Side-chain replacements in a nanobody against RelE

Our target was the addiction module toxin RelE, from an unclassified member of the Acidobacteriota: MSWTVSYTETAAKAIRKLDPQVKARVRAAIDALREDPHRGKSLQLTLKGLYSWRTGDWRILYRIEAQKIQILVITVGHRREVYDRIRELLK

We began with this nanobody, numbered sequentially along its chain: QVQLQESGGGLVQPGGSLRLSCAASGTTYPPLLMGWYRQAPGKERELVASINIYGNTKYAESVEGRFTISRDNVKNTLYLQMNSLKPEDTAMYYCRDIIFESWGQGTQVTVSS

Here is the predicted structure of the unmutated complex.
Amino acid sequence: MSWTVSYTETAAKAIRKLDPQVKARVRAAIDALREDPHRGKSLQLTLKGLYSWRTGDWRILYRIEAQKIQILVITVGHRREVYDRIRELLK
Amino acid sequence: QVQLQESGGGLVQPGGSLRLSCAASGTTYPPLLMGWYRQAPGKERELVASINIYGNTKYAESVEGRFTISRDNVKNTLYLQMNSLKPEDTAMYYCRDIIFESWGQGTQVTVSS
Repeated sequence: MSWTVSYTETAAKAIRKLDPQVKARVRAAIDALREDPHRGKSLQLTLKGLYSWRTGDWRILYRIEAQKIQILVITVGHRREVYDRIRELLK
Repeated sequence: QVQLQESGGGLVQPGGSLRLSCAASGTTYPPLLMGWYRQAPGKERELVASINIYGNTKYAESVEGRFTISRDNVKNTLYLQMNSLKPEDTAMYYCRDIIFESWGQGTQVTVSS
């Protein structure tokens, strides 16, 4: 069963700003995630309840909505920045 | 998708108090960051208060000392205790899951003699 993917406005804006090669890799990674979203890393501590999926130095942060067979992409970013941006919102 | 339902709004005299509630459903884990926003007629929607999953809070300057945000992570419910209400607090109040960018439908608070 293929999962549907939705995006927050934050995620959509982040993806639009990516270089074309990175954008294509991110889209391919998200497509792979649709087969099984539990392949991603379950995050801990302040980010518990979110998952992370990677392609190269880039991370896709998302939530699994199992009752709706839906993946909600929260944001996409470089590994050095993406977690700090989310943590800053939680301060 | 997280669903948010506000309640507790109403008409109150200046100096009075109200307690708003927001029930969050459709999620297994407590929301990471929740907030109350308000929108007065002719004005932009503004953040009133936020609270993260650890209980750390932030307040708009205009309500600090009068409003208290709190949450119950077991019930997935967000609260706003509003004391010493002023006519300027009259607005539609909205609950938000800030990370997932979800809004409730709003509850009206009217402060008038």

Every structure and every verdict on binding here came from computation, not from experiment.

1. Leu32→Val in the binder's CDR1, together with Tyr54→Thr in CDR2, likely disfavored complex formation, and strongly. In the starting design, our baseline, Leu32 rested against the target's Leu50, while Tyr54 lay on Thr46 and hydrogen-bonded to the backbone of Leu45 and Thr46. The model could not place the variant reliably. Shorter, branched side chains may have failed to reach that target loop, but we could not tell which replacement was responsible.

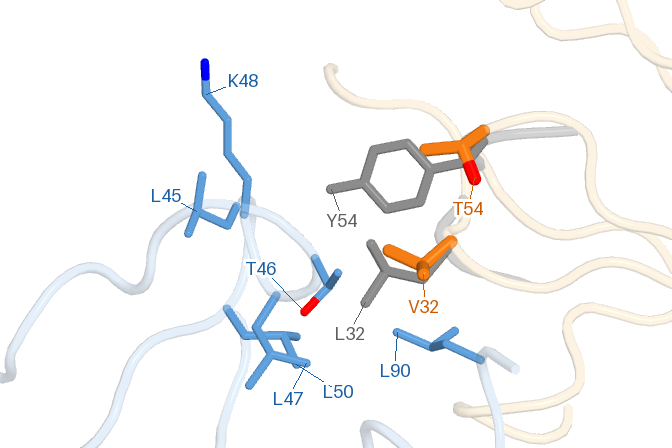
Leu32→Val and Tyr54→Thr, laid onto the baseline pose near the target's Leu45, Thr46 and Leu50, with old side chains gray, new ones orange and target residues blue. Throughout, dashed lines are the polar contacts of just the one model drawn; some don't hold up in repeat predictions, and the text doesn't count them.

2. With Phe100→Leu in CDR3, binding would probably be improved. Phenylalanine had touched the target's Leu50 and a patch of strand residues, Arg63, Leu72 and Ile74. Leucine kept the patch and gave up Leu50. So notice that the prediction rose while a contact disappeared, which suggested that a smaller, flexible hydrophobic group fitted this surface better than a rigid ring. This variant became the baseline.

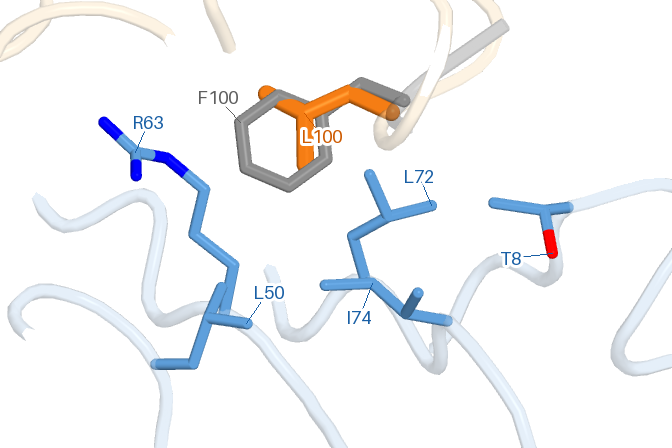
Phe100→Leu beside the target's Leu50, Arg63, Leu72 and Ile74.

3. Taken on its own, Tyr54→Gly appeared to favor predicted binding. By now the tyrosine only leaned on the target's Thr46, and glycine made no lasting contact. The neighbors shifted, though. The binder's Leu33 and Ile99 reached the target's Leu90, and its Lys58 hydrogen-bonded to the backbone of Lys91, while Asn52 stopped pressing on Leu90 and Leu100 left Ile74. Removing the ring perhaps let the binder settle differently against the target's C-terminal helix. We carried Gly54 forward.

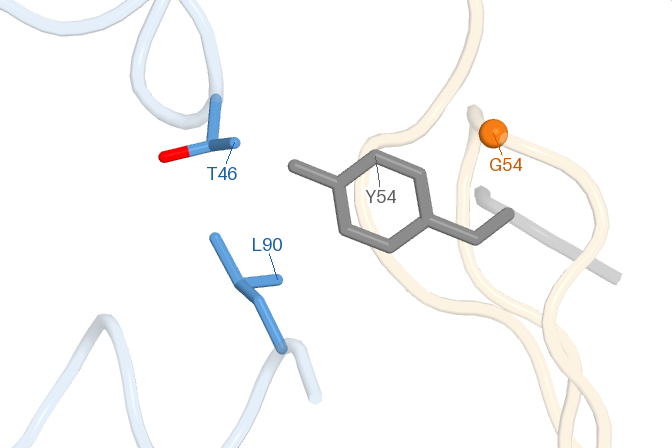
Tyr54→Gly with the target's Thr46 and Leu90.

4. Given Asn52→Thr in CDR2, the model expected essentially unaltered binding. Asparagine had hydrogen-bonded to the backbone of the target's Leu90. Threonine, which carries a methyl group, nestled against that leucine instead, and the binder's Leu100 recovered Ile74. It looked like an even trade of a polar contact for nonpolar ones, and the baseline kept Asn52.

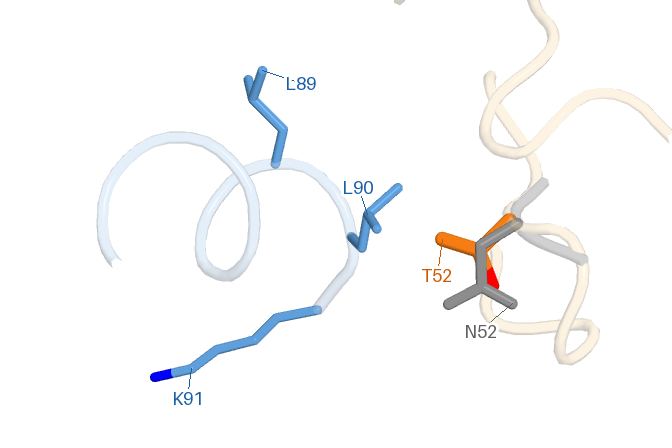
Asn52→Thr near the target's Leu89, Leu90 and Lys91.

5. With Glu101→Lys in CDR3, the binder was predicted to underperform the baseline by a wide margin. Consider where the glutamate sat: against the target's Thr8, with hydrogen bonds to the backbone of Glu9 and Thr10 and to the Thr10 side chain. This is the start of a helix, where exposed backbone NH groups welcome a carboxylate. Lysine reverses the charge and cannot accept those bonds, which plausibly explained why no credible complex emerged. Glu101 stayed.

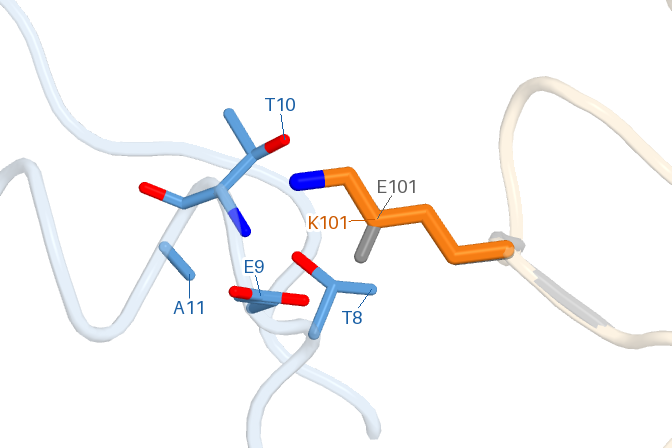
Glu101→Lys, laid onto the baseline pose beside the target's Thr8, Glu9 and Thr10.

6. Tyr29→Asn in CDR1 likely left complex formation about where it was. Tyrosine had covered Lys48 and Gly49 in a target loop, whereas the smaller asparagine reached only Gly49. The ring's contact with the lysine therefore seemed to contribute little. With nothing gained, the baseline retained Tyr29.

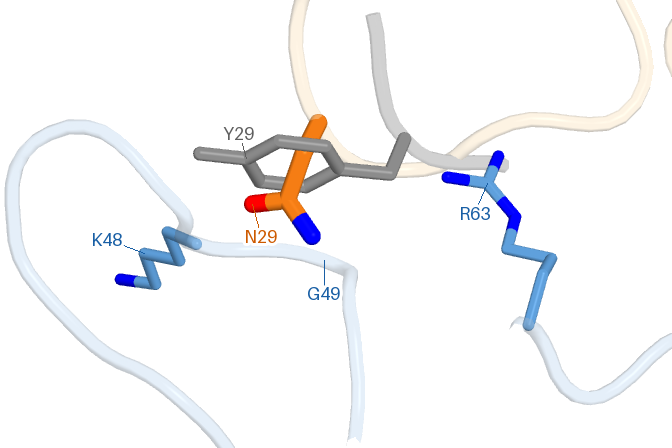
Tyr29→Asn next to the target's Lys48 and Gly49.

7. If Gly26→Arg were made in CDR1, binding would probably be all but untouched. Glycine had merely grazed the target's Glu65 and Gln67, and arginine only brushed Gln67. You might have expected a salt bridge to Glu65, but none appeared. The position seemed to lie at the rim, with room for a long charged side chain but no use for it. The baseline stood.

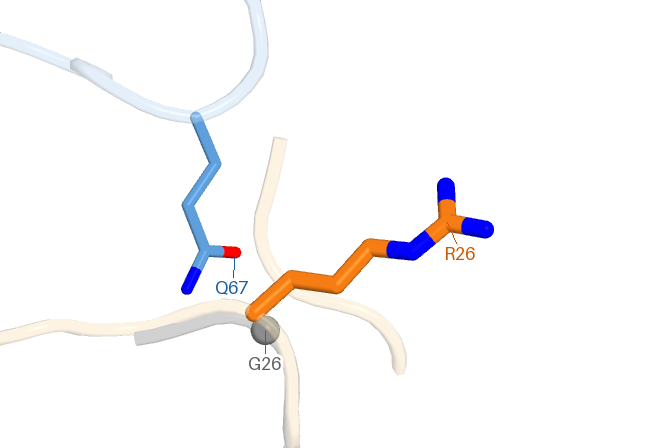
Gly26→Arg near the target's Gln67.

8. By itself, Asn52→Gly appeared to disfavor binding severely in the prediction. The hydrogen bond to the backbone of the target's Leu90 could no longer form, and the model found no dependable arrangement of the two chains. Threonine had also given up that bond, but had offered a nonpolar contact in return. Glycine offered neither, and may also have loosened a loop that already held Gly54. We kept the baseline.

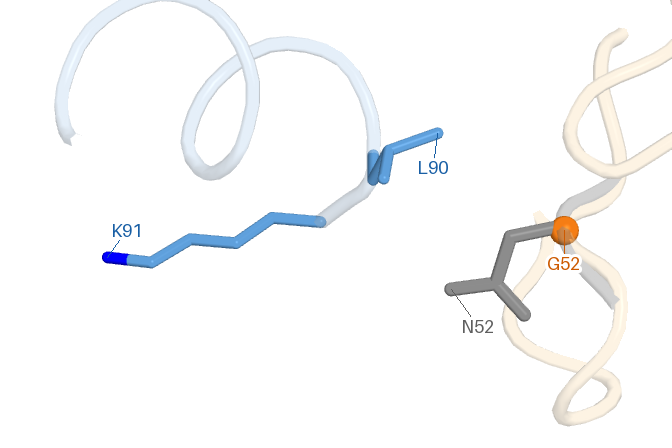
Asn52→Gly, laid onto the baseline pose by the target's Leu90 and Lys91.

9. Given Gly26→Val and Asn52→Thr together, the model expected improved binding. Val26 had no persistent partner on the target. Thr52 again exchanged the backbone hydrogen bond for nonpolar contact with Leu90, and Leu100 regained Ile74. Meanwhile the binder's Leu33 and Ile99 let go of Leu90, and Lys58 lost its bond to Lys91. Since Thr52 alone had been neutral on this same baseline, valine apparently mattered, either itself or in combination, although the contacts did not show how. Both replacements entered the baseline.

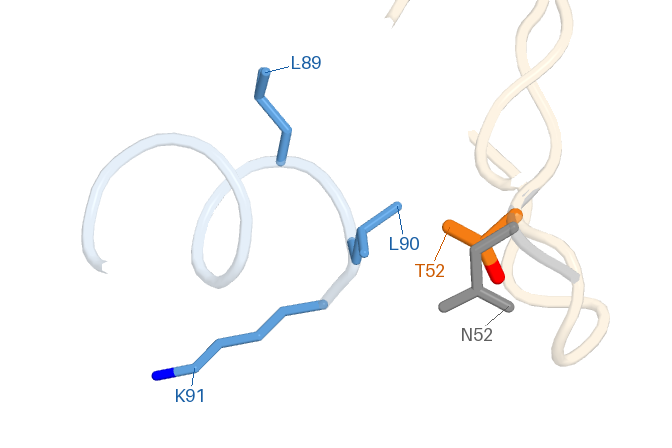
Asn52→Thr, one of this variant's two replacements, beside the target's Leu89, Leu90 and Lys91.

10. With Leu100→Phe in place, the binder fell far short of the baseline in predicted binding. The restored ring touched the target's Arg63, Leu72 and Ile74, just as leucine had, and added Leu50. Contacts alone would not have explained the drop. It did agree with the second variant, however, so the inference that leucine fitted this patch better now had support from both directions. Leu100 remained.

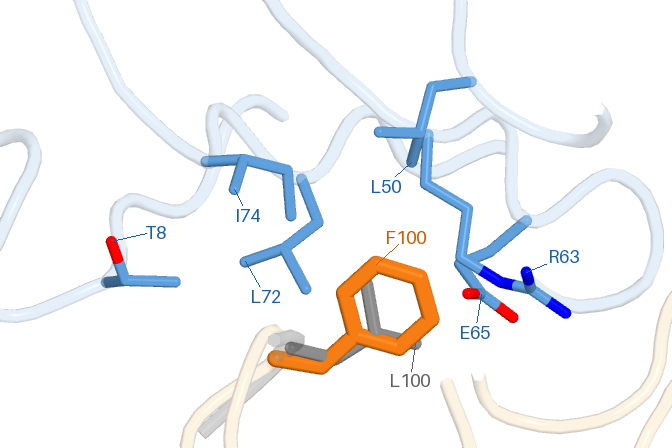
Leu100→Phe among the target's Leu50, Arg63, Leu72 and Ile74.

11. Leu32→Phe, combined with Thr52→Asn, likely worked strongly against complex formation. In the baseline, Leu32 bridged the target's Leu50 and Leu90, and Thr52 also lay against Leu90. The variant yielded no trustworthy pose. Asparagine had served in earlier baselines, so one could suspect that the ring crowded the space between the target's leucines, but that replacement was never tested alone. Neither was kept.

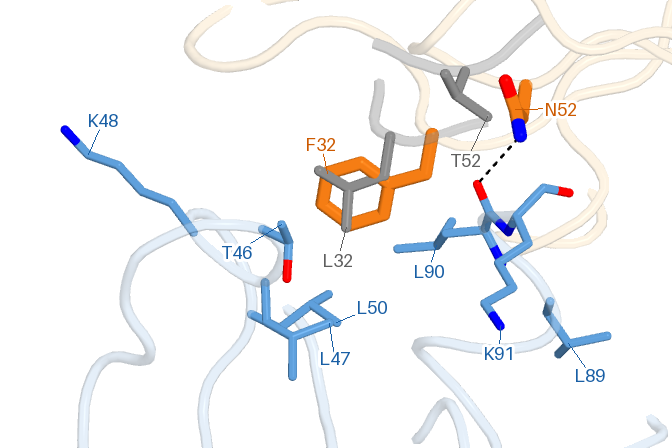
Leu32→Phe and Thr52→Asn, shown with the target's Leu50, Leu89 and Leu90.

12. If Ile99→Phe were made in CDR3, binding would probably be badly compromised. Isoleucine had touched the target's Ile74. Phenylalanine kept that contact and extended to Leu50 and Ile86, but the binder's Leu33 lost hold of the target's Leu89. The ring may have wedged into the hydrophobic surface at the expense of its neighbor's fit. The baseline held on to Ile99.

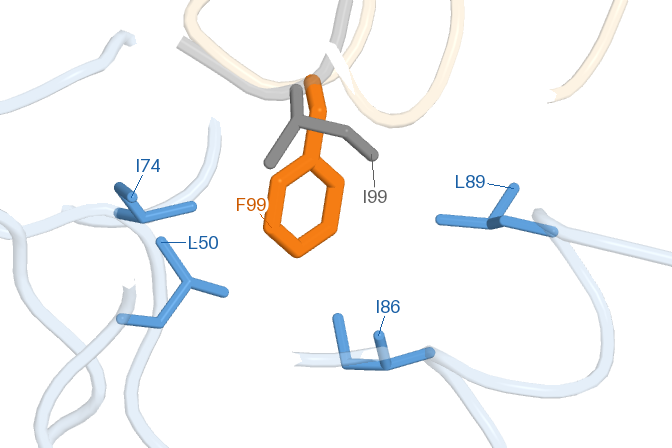
Ile99→Phe with the target's Leu50, Ile74, Ile86 and Leu89.

13. Taken alone, Leu33→Thr in CDR1 appeared to weaken predicted binding greatly. Leucine had sat against the target's Leu89, and threonine hydrogen-bonded to that residue's backbone instead. The binder's Ile99 moved onto Leu89 and Thr52 reached Lys91, yet these additions evidently did not compensate. Together with the previous variant, this suggested that the leucine-to-leucine contact was worth more than a hydrogen bond here. We kept Leu33.

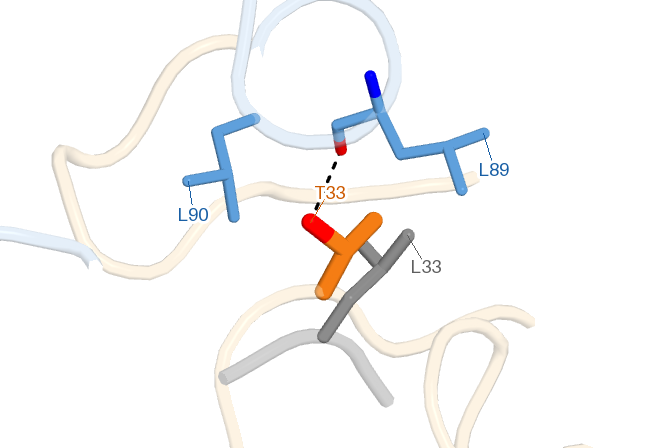
Leu33→Thr against the target's Leu89 and Leu90.

14. Given Thr28→Asp in CDR1 and Glu101→Leu in CDR3, the model expected sharply diminished binding. Thr28 had only skimmed the target's Arg63, whereas Glu101 held the hydrogen bonds to Glu9 and Thr10. No convincing complex was found. A leucine side chain cannot make those bonds, so it was the likelier cause, though the aspartate's share could not be separated out. The baseline was unchanged.

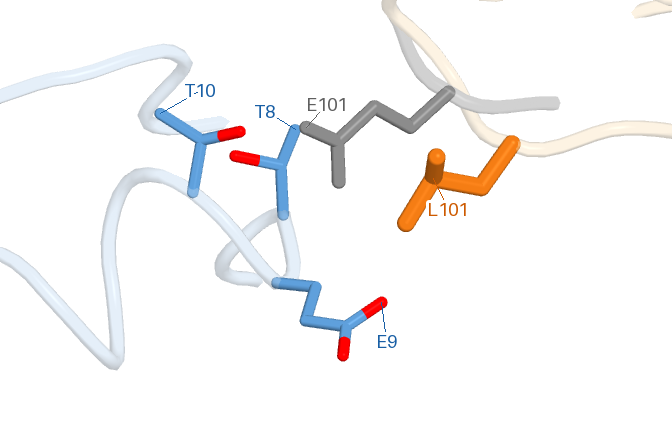
Glu101→Leu, one of this variant's two replacements, near the target's Thr8, Glu9 and Thr10.

15. With Glu101→Lys, now tried on the updated baseline, the binder was again predicted to do far worse. The glutamate had still been engaging the target's Thr8, Glu9 and Thr10, and with lysine the model could not settle on a pose. The gains made elsewhere had apparently not reduced the reliance on this anchor, so Glu101 was retained.

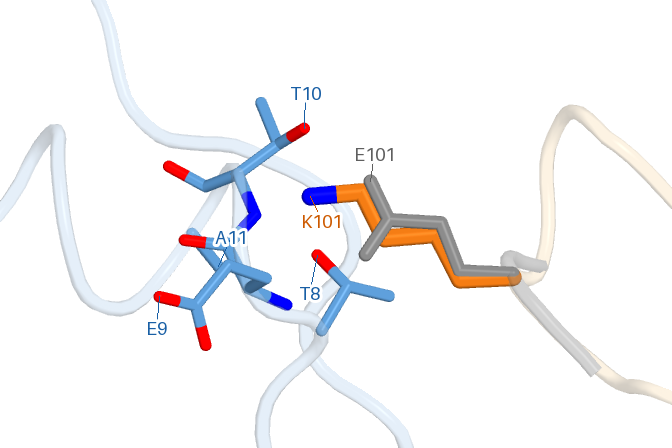
Glu101→Lys, laid onto the baseline pose at the target's Thr8, Glu9 and Thr10.

16. Thr52→Val with Leu100→Phe likely disfavored complex formation heavily. Thr52 had contacted the target's Leu90, and Leu100 the patch of Arg63, Leu72 and Ile74, but the variant could not be positioned with confidence. Phe100 alone had already caused a large drop on this baseline, so we learned little about exchanging threonine's hydroxyl for valine's methyl. Neither replacement was adopted.

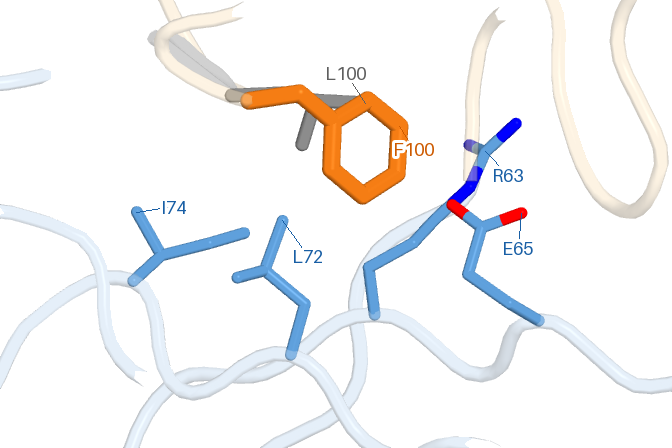
Leu100→Phe, one of this variant's two replacements, laid onto the baseline pose by the target's Arg63, Leu72 and Ile74.

The best design overall was thus the ninth variant, carrying Gly26→Val, Asn52→Thr, Tyr54→Gly and Phe100→Leu. It was predicted to bind far better than the starting design, with moderate confidence in the modelled interface.

Its sequence was: QVQLQESGGGLVQPGGSLRLSCAASVTTYPPLLMGWYRQAPGKERELVASITIGGNTKYAESVEGRFTISRDNVKNTLYLQMNSLKPEDTAMYYCRDIILESWGQGTQVTVSS

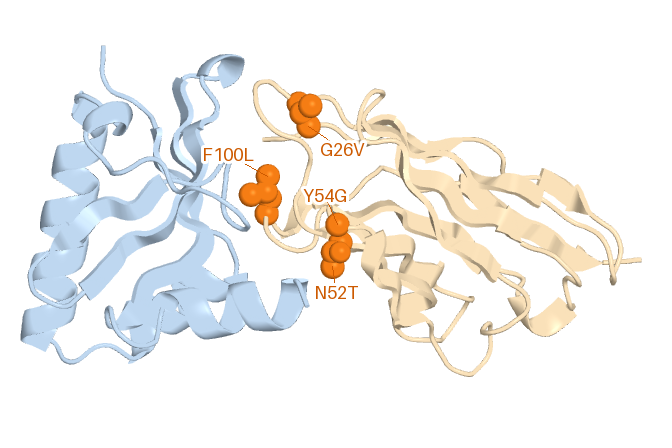
The whole final complex, with the target pale blue, the binder pale orange and the side chains that differ from the start as orange spheres.

So what did this target want from a binder? The predictions favored a polar anchor beside an aliphatic core. The anchor was the binder's Glu101, accepting hydrogen bonds at the target's Glu9 and Thr10. In the core, the binder's Leu100 met Arg63, Leu72 and Ile74, Ile99 met Ile74, Leu33 met Leu89, and Leu32 spanned Leu50 and Leu90, though position 32 was never varied alone. Position 52 called for a small side chain able to engage the target's Leu90, either threonine or asparagine.

Around the edge, the predictions preferred glycine to tyrosine at binder position 54, tolerated changes at 26 and 29, and favored Val26 paired with Thr52. The binder's Gln1 also made backbone hydrogen bonds with the target's Lys68 and Gln70, and its Thr27 touched Gln67, but neither was tested. What the predictions warned against was phenylalanine at 99 or 100, a short polar residue at 33, glycine at 52, and giving up the carboxylate at 101.